# A minibinder at the strand edge of a metallophosphoesterase

Target, a metallophosphoesterase sequence from the Bacteroidota/Chlorobiota group: MPLLALPSNAAPRGQASSRNTKHATVKIAVLSDVHSNLDALEAVFDALAERGAAEVVYCLGDVVGYGPDASACVERVRERCDGVVMGNHDAAVAREEGTGVLPRDGQAAARHNREQLSDEQLAWLAERPMTLTAEHGGHALRFVHASPDAPAAWTRLNGFRAAKAQFDAFPEPVCFVGHTHRPAVMADKLGVLSVRPGHRYLINPGSVGQPRDGSARPSVGIFDTDTFGYENVRVPYNADRAAEKVRGAGLPERLAERLLRGR

Starting binder, 75 residues: MIVIRYYKHYEVEIDVDEDNDDGDTVTFYFLPDPKDPTNKIEINNFWFDANLTDAEIAGIIKEGKRVADEREARR

Predicted complex (target, then binder):
């Protein structure tokens, strides 16, 4: 659809990018793996606003699962994100697909989160696309939760070798992925330590709600369409409160402990 | 093996895991205080193939300094 008419900020879809100097943005925020952690999600949106990066936001999925605030996170993502792709926990919660492949704690959280969501919220989550593409500032971008070669296989790109193979599966200069909860940048050439024109990139912004790289701090990415630059941002938040909310919801204790340890 | 280099307001940390097929990582940090790296702020984490050689490590450090100089020019 070349003409976008969004009556509200809830659930934007496939906006055609058209530069208007009054409303144009040079910064695209990419967040992922929210995992029902509202405290982390709010901190990320506050940090994006402070950086002038809150106007165009993409979510790589796993809006739900693990955390206690599924309903609120669905609504905030619908309100604030311009595109949302399906993650494996979203499929488990909304479509009851693949639940049995999740770890036991993830299965418990998926059931909890499903009970918390309205039928309308479940339907919205179930209708998320497996991939998205968008053009901003003349740059084509791809968004997928796990891997561009087989989005529904939920393959974890846990290292260079797995991620390197993915470059044949997308033509865009940048493909954003999540799922591993670990931020990473992969360039198509060895020794490149910046995101800049002339290379292709696979980029993971890390996890908002459940980091797994040893830091409890929410992770979010900012892509600058003017410079073709990228920065991963770690945001302070009250992880102790988030952990107590997990416990208060009756979710497995290990899920609370993981928030505090970033594992 | 971890190689750490400091340059102006930045740290380049290269984690070479000789037994890990997942690859080597390079983390680029901003240092608000160059004399106190405990408050470092991660900028980006880059993945590379496993078992980076000494020559590749040296090249990565040189690239890190170039990136640091570029960022300083914008501060």
């Amino acid at each position: 659809m070349p003409l976008l008419a969004l009556p509200s900020n809830a659930a934007p879809r496939g906006q055609a990018s058209s530069r208007n100097t009054k409303h144009a943005t040079v910064k695209i925020a990419v967040l992922s793996d929210v995992h029902s952690n509202l405290d982390a999600l709010e901190a990320v949106f506050d940090a994006l606003a402070e950086r002038g990066a809150a106007e165009v936001v993409y979510c790589l999925g796993d809006v739900v699962g693990y955390g206690p605030d599924a309903s609120a996170c669905v609504e905030r993502v619908r309100e604030r994100c311009d595109g949302v792709v399906m993650g494996n926990h979203d499929a488990a919660v909304a479509r009851e697909e693949g639940t049995g492949v999740l770890p036991r704690d993830g299965q418990a959280a998926a059931r909890h989160n499903r009970e918390q969501l309205s039928d309308e919220q479940l339907a919205w989550l179930a209708e998320r696309p497996m991939t998205l593409t968008a053009e901003h500032g003349g740059h084509a971008l791809r968004f997928v939760h796990a891997s561009p070669d087989a989005p529904a296989a939920w393959t974890r790109l846990n290292g260079f070798r797995a991620a390197k193979a993915q470059f044949d599966a997308f033509p865009e200069p940048v493909c954003f992925v999540g799922h591993t909860h670990r931020p990473a940048v992969m360039a198509d050439k060895l020794g490149v330590l910046s995101v800049r024109p002339g290379h292709r990139y696979l980029i993971n912004p890390g996890s908002v709600g459940q980091p797994r790289d040893g830091s409890a701090r929410p992770s979010v990415g900012i892509f600058d369409t003017d410079t073709f630059g990228y920065e991963n941002v770690r945001v302070p938040y009250n992880a102790d409160r988030a952990a107590e909310k997990v416990r208060g919801a009756g979710l497995p204790e290990r899920l609370a402990e993981r928030l505090l340890r970033g594992r | 093996m971890i190689v750490i280099r400091y340059y102006k307001h930045y740290e380049v940390e290269i984690d070479v895991d000789e037994d890990n097929d997942d690859g080597d990582t390079v983390t680029f940090y901003f240092l608000p205080d160059p004399k106190d790296p405990t408050n470092k702020i991660e900028i980006n984490n880059f993945w590379f193939d496993a078992n980076l050689t000494d020559a590749e490590i040296a090249g990565i450090i040189k690239e890190g300094k170039r990136v640091a100089d570029e960022r300083e020019a914008r501060r």

The site on the target comprises strand residues around V185 and N232, a patch from L157 to A163, and a loop carrying L190, G191, L193 and R196. Target residues named here are all numbered above 150; lower numbers, and all mutations, belong to the binder.

In the starting design, the binder's fourth strand makes backbone hydrogen bonds from I43 to target N232, and from N45 and W47 to target V185. W47 lies against the patch around F160, while F46 and F48 meet the target loop. The binder's helix reaches the same loop through E56, E63 and V67.

Every complex described is a computed model, and every binding outcome is a prediction drawn from such models rather than a measurement. Each candidate is compared with the parent sequence, the best design up to that point.

## The helix and the target loop

The first candidate changes E to K at position 56, E to D at position 63 and R to V at position 66. Assessed against the target, it is predicted to bind less strongly than the parent sequence. In the parent, E56 rests on L190, R66 sits near R196, and E63 forms a salt bridge with R196 and a hydrogen bond to the L193 backbone. Aspartate may be too short to do the same, but the candidate cannot be placed reliably, and no mutation is isolated.

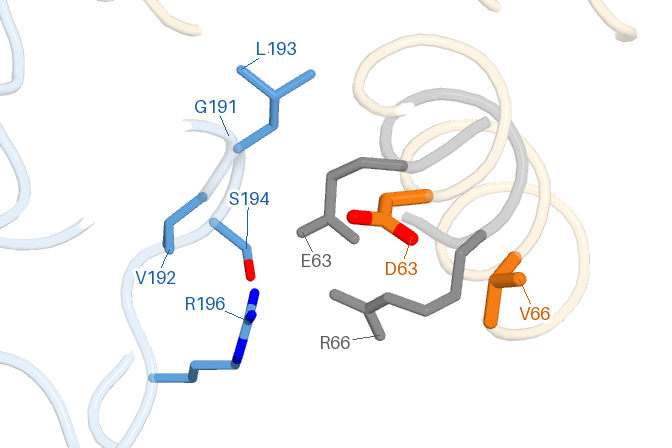
E to D at position 63 and R to V at position 66, laid onto the parent's pose near target L193 and R196, with old side chains gray, new ones orange and target residues blue. Dashes in these pictures mark polar contacts in a single prediction; some don't hold up in repeat predictions, and the text doesn't count them.

With E to V at position 56, I to W at position 60 and R to N at position 66, the design is a weaker predicted binder than its parent. I60 only grazes G191 and L193. Tryptophan could crowd that loop, though the binding geometry is uncertain and the other mutations may contribute.

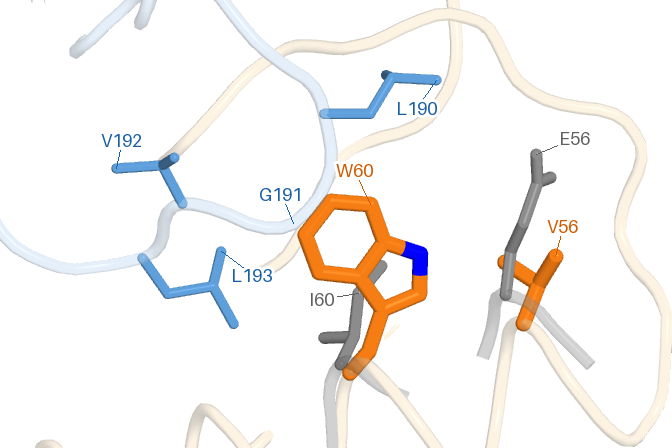
I to W at position 60 and E to V at position 56, beside target L190 through L193.

Think of E to I at position 42, L to F at position 52 and E to L at position 63 as a joint downgrade to predicted binding. Removing E42 should relieve repulsion from target D213, and L52 hardly reaches L190. Leucine, however, cannot make the polar bonds of E63, a plausible cost that the unsettled model cannot confirm.

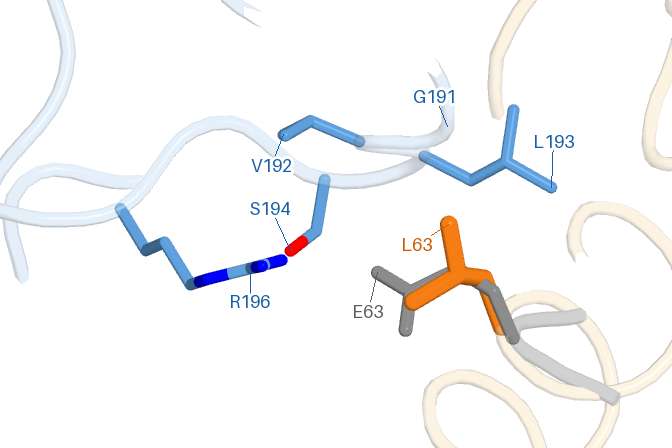
E to L at position 63, laid onto the parent's pose beside target L193 and R196.

## The aromatic residues of the fourth strand

Another candidate combines D to Y at position 21, I to S at position 43 and F to L at position 46. The prediction: probably a worse binder. In the parent, D21 brushes R161, I43 pairs with N232, and F46 nestles against V185, L193 and S194. Smaller side chains may support the strand less well, but no dependable arrangement emerges to show it.

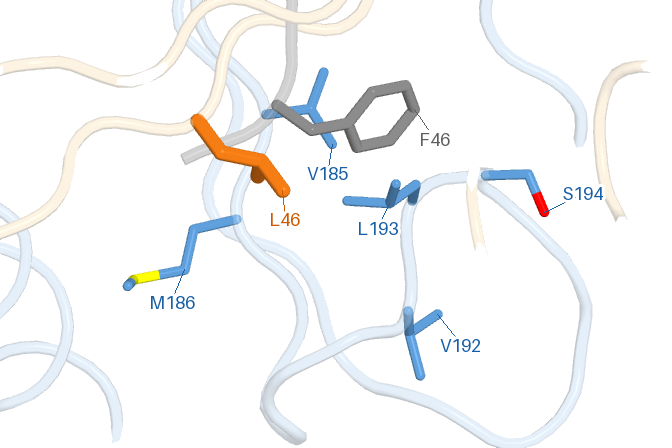
F to L at position 46, among target V185, L193 and S194.

The candidate with F to V at position 48 is expected to bind about on par with the parent, which is retained. Valine keeps the contact with L190 and gives up G191 and L193, while D22 now meets G159 and E63 meets G191. An aromatic ring seems dispensable here.

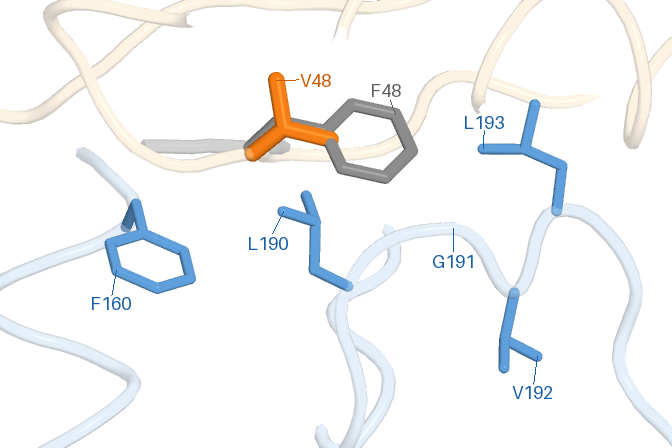
F to V at position 48, near target L190, G191 and L193.

When F to D at position 46 is assessed, modelled binding is weaker than the parent's. The ring's contacts with V185, L193 and S194 give way to a complex too uncertain to read. A carboxylate probably pays heavily for shedding water between two hydrophobic side chains.

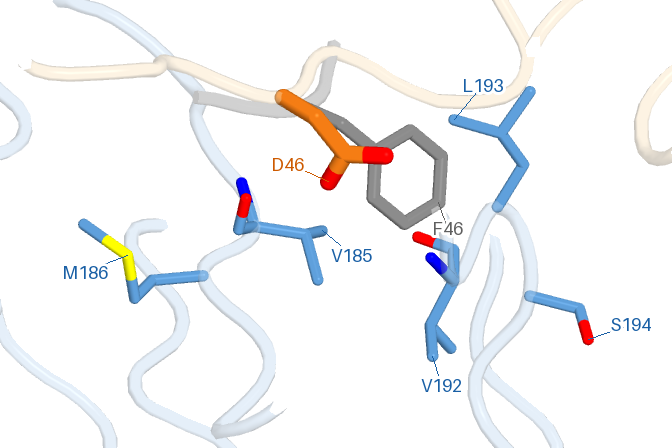
F to D at position 46, laid onto the parent's pose beside target V185 and L193.

## The flanks at F160 and R196

The candidate with D to P at position 49 is a far stronger predicted binder, and becomes the parent sequence. Aspartate touches only F160, whereas proline lies against both F160 and L190. Elsewhere, D22 gains a backbone hydrogen bond with R161, and E56 leaves L190. Proline's nonpolar ring likely suits these hydrophobic neighbors better than a charge does, and it may also stiffen the loop after the strand.

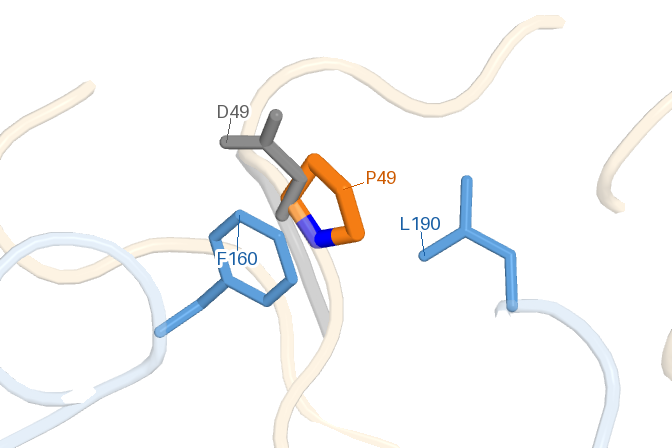
D to P at position 49, with target F160 and L190.

Think of R to E at position 66 as a large downgrade to predicted binding. R66 sits close to the like charge of R196, so reversing it might seem helpful, yet glutamate finds no lasting partner on the target. The contacts do not explain the loss.

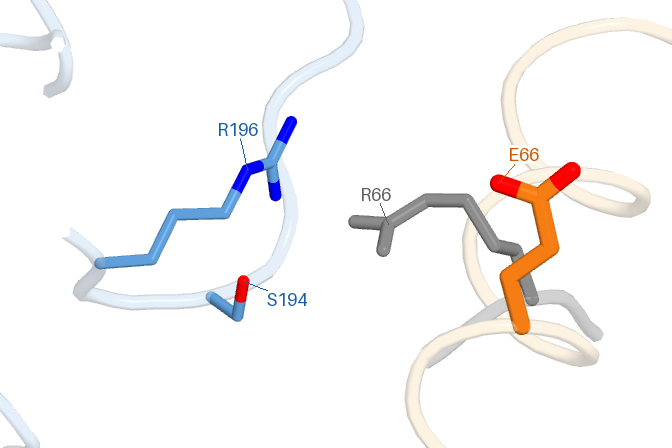
R to E at position 66, near target S194 and R196.

## The paired strands

For N to I at position 45, the computed verdict is probably a better binder, and the mutation is carried forward. Both residues make the same backbone hydrogen bond with V185. Relative to the parent, N44 gains a hydrogen bond to the N232 backbone, and R71 a salt bridge with E231. The benefit may be indirect, with an aliphatic side chain steadying the strand.

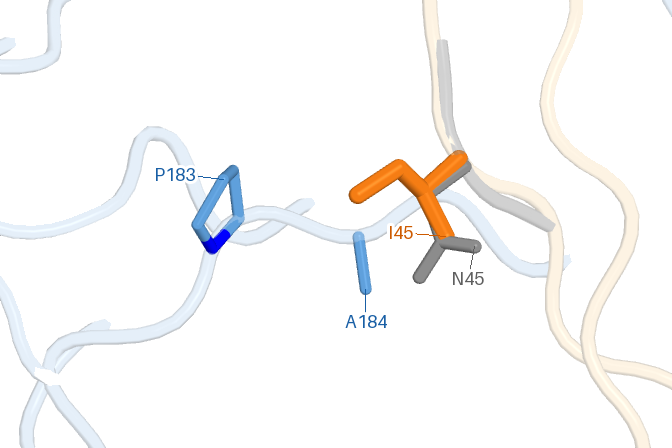
N to I at position 45, beside target P183 and A184.

Together, I to N at position 43, I to Y at position 45 and P to Y at position 49 are expected to give far weaker binding than the parent. The two isoleucines pair with N232 and V185, and the proline spans F160 and L190. With all three replaced, the model finds no convincing placement, and the loss cannot be apportioned.

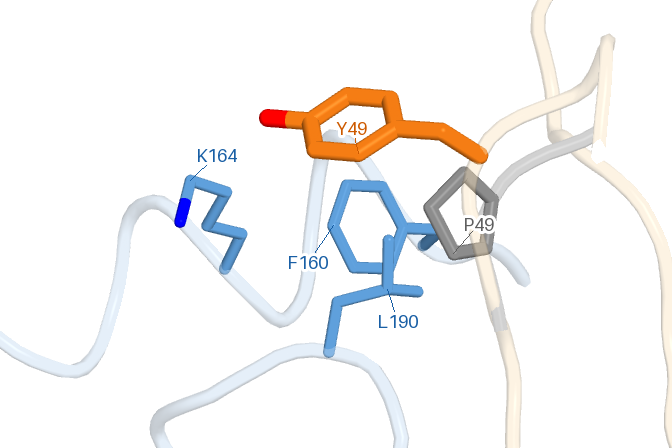
P to Y at position 49, near target F160, K164 and L190.

Assessed alone, I to Y at position 43 is predicted to weaken binding greatly. Isoleucine leans on E231 and bonds to N232 through its backbone, whereas tyrosine merely skims Y230, E231 and N232. Neighboring N44 loses its V185 contact and its bond to N232, and E63 leaves G191, although E42 gains a salt bridge with R234. The bulky ring appears to loosen the strand pairing: even backbone bonds can depend on side-chain fit.

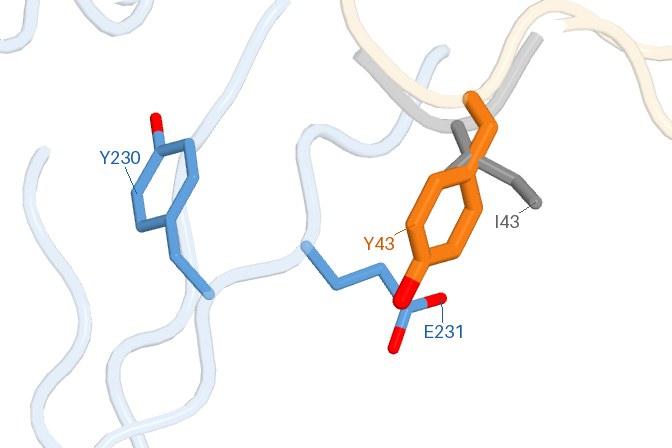
I to Y at position 43, beside target Y230 and E231.

## Across the helix, loops and strand

The candidate with D to S at position 22, I to N at position 43 and E to W at position 63 is a far weaker binder in the prediction. These positions hold separate regions in the parent: D22 bonds to the backbone of F160 and R161, I43 to N232, and E63 to L193 and R196. Without a trustworthy structure, any of them could account for the loss.

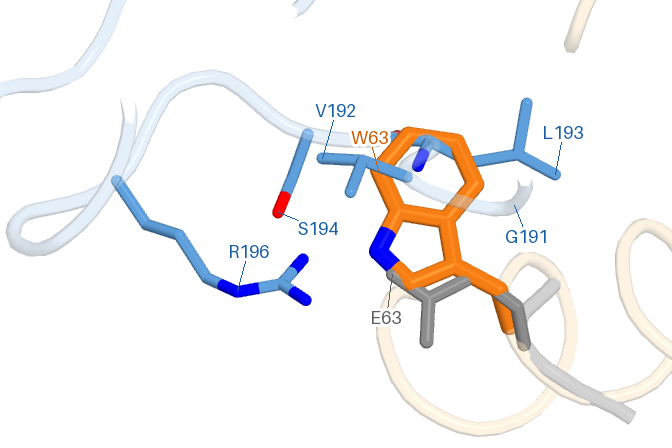
E to W at position 63, laid onto the parent's pose near target L193 and R196.

Think of E to L at position 63, by itself, as a large downgrade to modelled binding. Leucine still touches G191 and L193, but the V192 contact, the hydrogen bond to L193 and the salt bridge with R196 disappear. F48 also leaves G191. A new salt bridge from D21 to R161 and the separation of R66 from R196 do not compensate. Hydrophobic contact alone seems insufficient here.

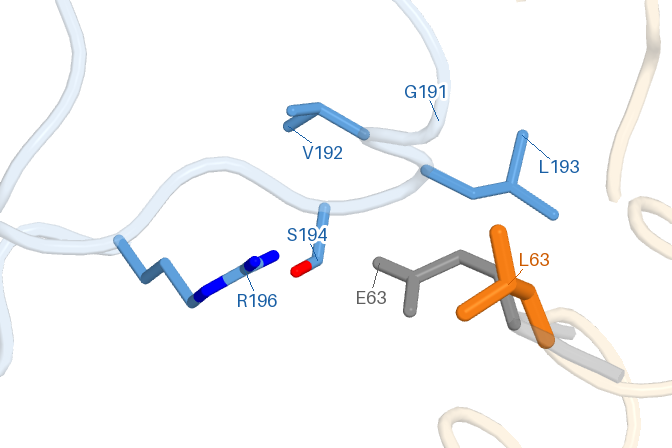
E to L at position 63, with target G191, L193 and R196.

Next come I to N at position 43, F to L at position 46 and E to Q at position 63. The prediction: probably a much worse binder. Glutamine can form hydrogen bonds but lacks the charge that pairs with R196, while the other mutations alter side chains lying against E231 and V185. The complex is poorly defined, and the effects cannot be separated.

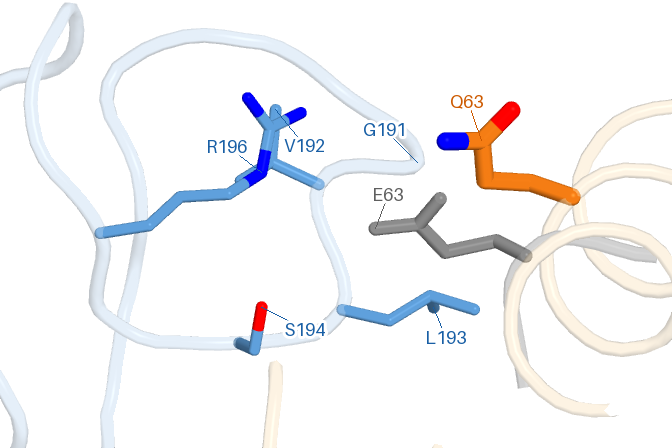
E to Q at position 63, near target L193 and R196.

The candidate with Y to R at position 6, D to P at position 21 and F to M at position 48 is expected to bind more strongly, and becomes the parent sequence. Position 6 makes no persistent target contact before or after. The backbone of P21 forms a hydrogen bond to R161, which D21 only brushes. Methionine keeps the phenylalanine's contact with G191 but not with L193. Meanwhile V12 meets L193, E56 returns to L190, and E63 leaves G191. Proline may shape its loop favorably, but the credit belongs to the set.

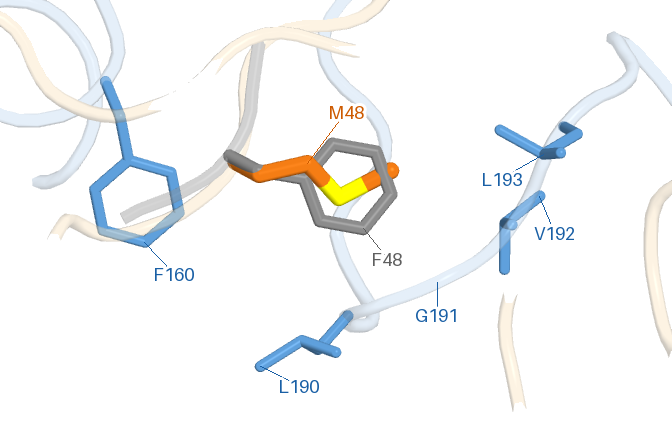
F to M at position 48, among target L190, G191 and L193.

When E to L at position 63 is assessed in this parent, predicted binding is far weaker. Glutamate's contacts with V192, L193 and R196 are exchanged for contact with G191 alone. V12 also loses L193, and N44 loses its packing against Y230 and its bond to N232. A large loss in both backgrounds supports a role for glutamate's polar bonds in anchoring the helix.

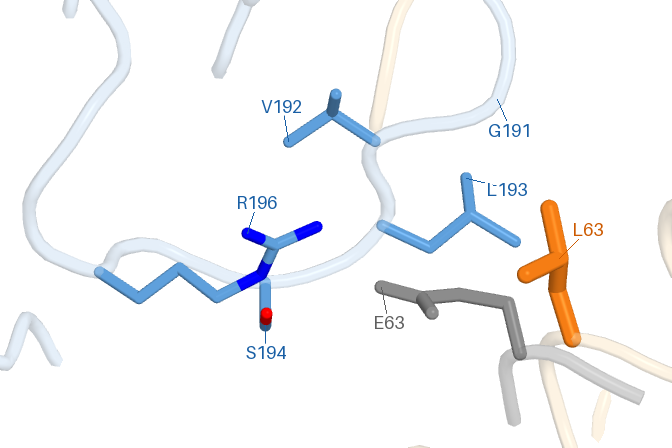
E to L at position 63, beside target G191, V192, L193 and R196.

The candidate with I to L at position 45 is essentially no different from the parent in predicted binding, so isoleucine stays. The backbone bond with V185 persists, although N44 loses its bond to N232. Either aliphatic shape apparently serves.

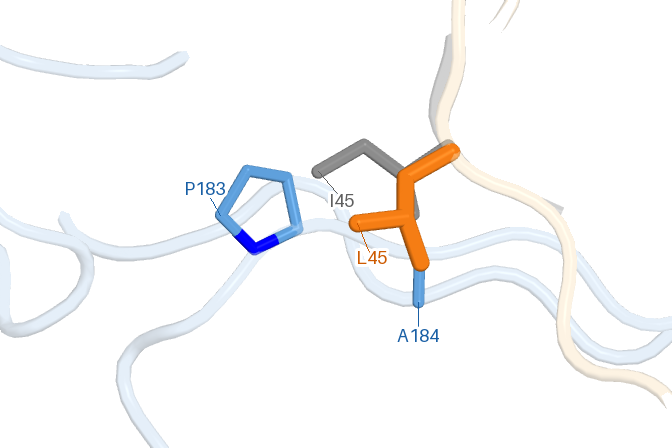
I to L at position 45, near target P183 and A184.

## The whole interface

The best design carries Y to R at position 6, D to P at position 21, N to I at position 45, F to M at position 48 and D to P at position 49. Its interface is modelled with confidence, and it is predicted to bind far better than the starting design.

Final sequence: MIVIRRYKHYEVEIDVDEDNPDGDTVTFYFLPDPKDPTNKIEINIFWMPANLTDAEIAGIIKEGKRVADEREARR

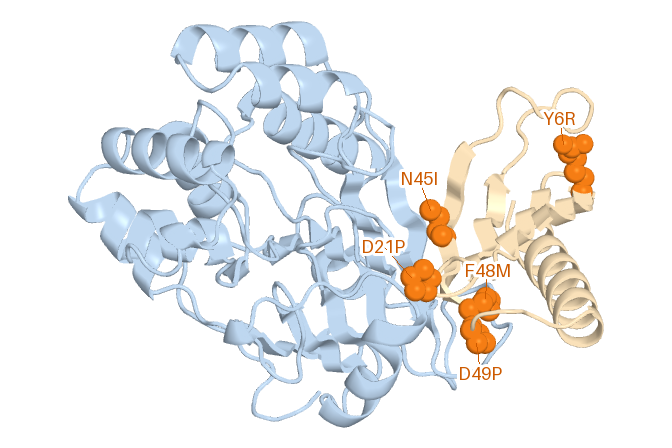
The final complex, with the target pale blue, the binder pale orange and side chains that differ from the start as orange spheres.

The predictions favor a binder strand whose backbone pairs with target V185 and N232, with isoleucine at position 43 and isoleucine or leucine at 45. Phenylalanine at 46 covers V185 and L193. Tryptophan at 47 spreads over the F160 patch, although no candidate tests its replacement. Position 48 accepts several hydrophobic side chains, and position 49 favors proline against F160 and L190. The binder loop at 21 and 22 adds hydrogen bonds through its backbone.

On the helix, the predictions favor glutamate at 63, which engages both the L193 backbone and R196, and, for reasons unexplained, arginine at 66. They argue against tyrosine at 43, aspartate at 46, a purely hydrophobic residue at 63 and charge reversal at 66.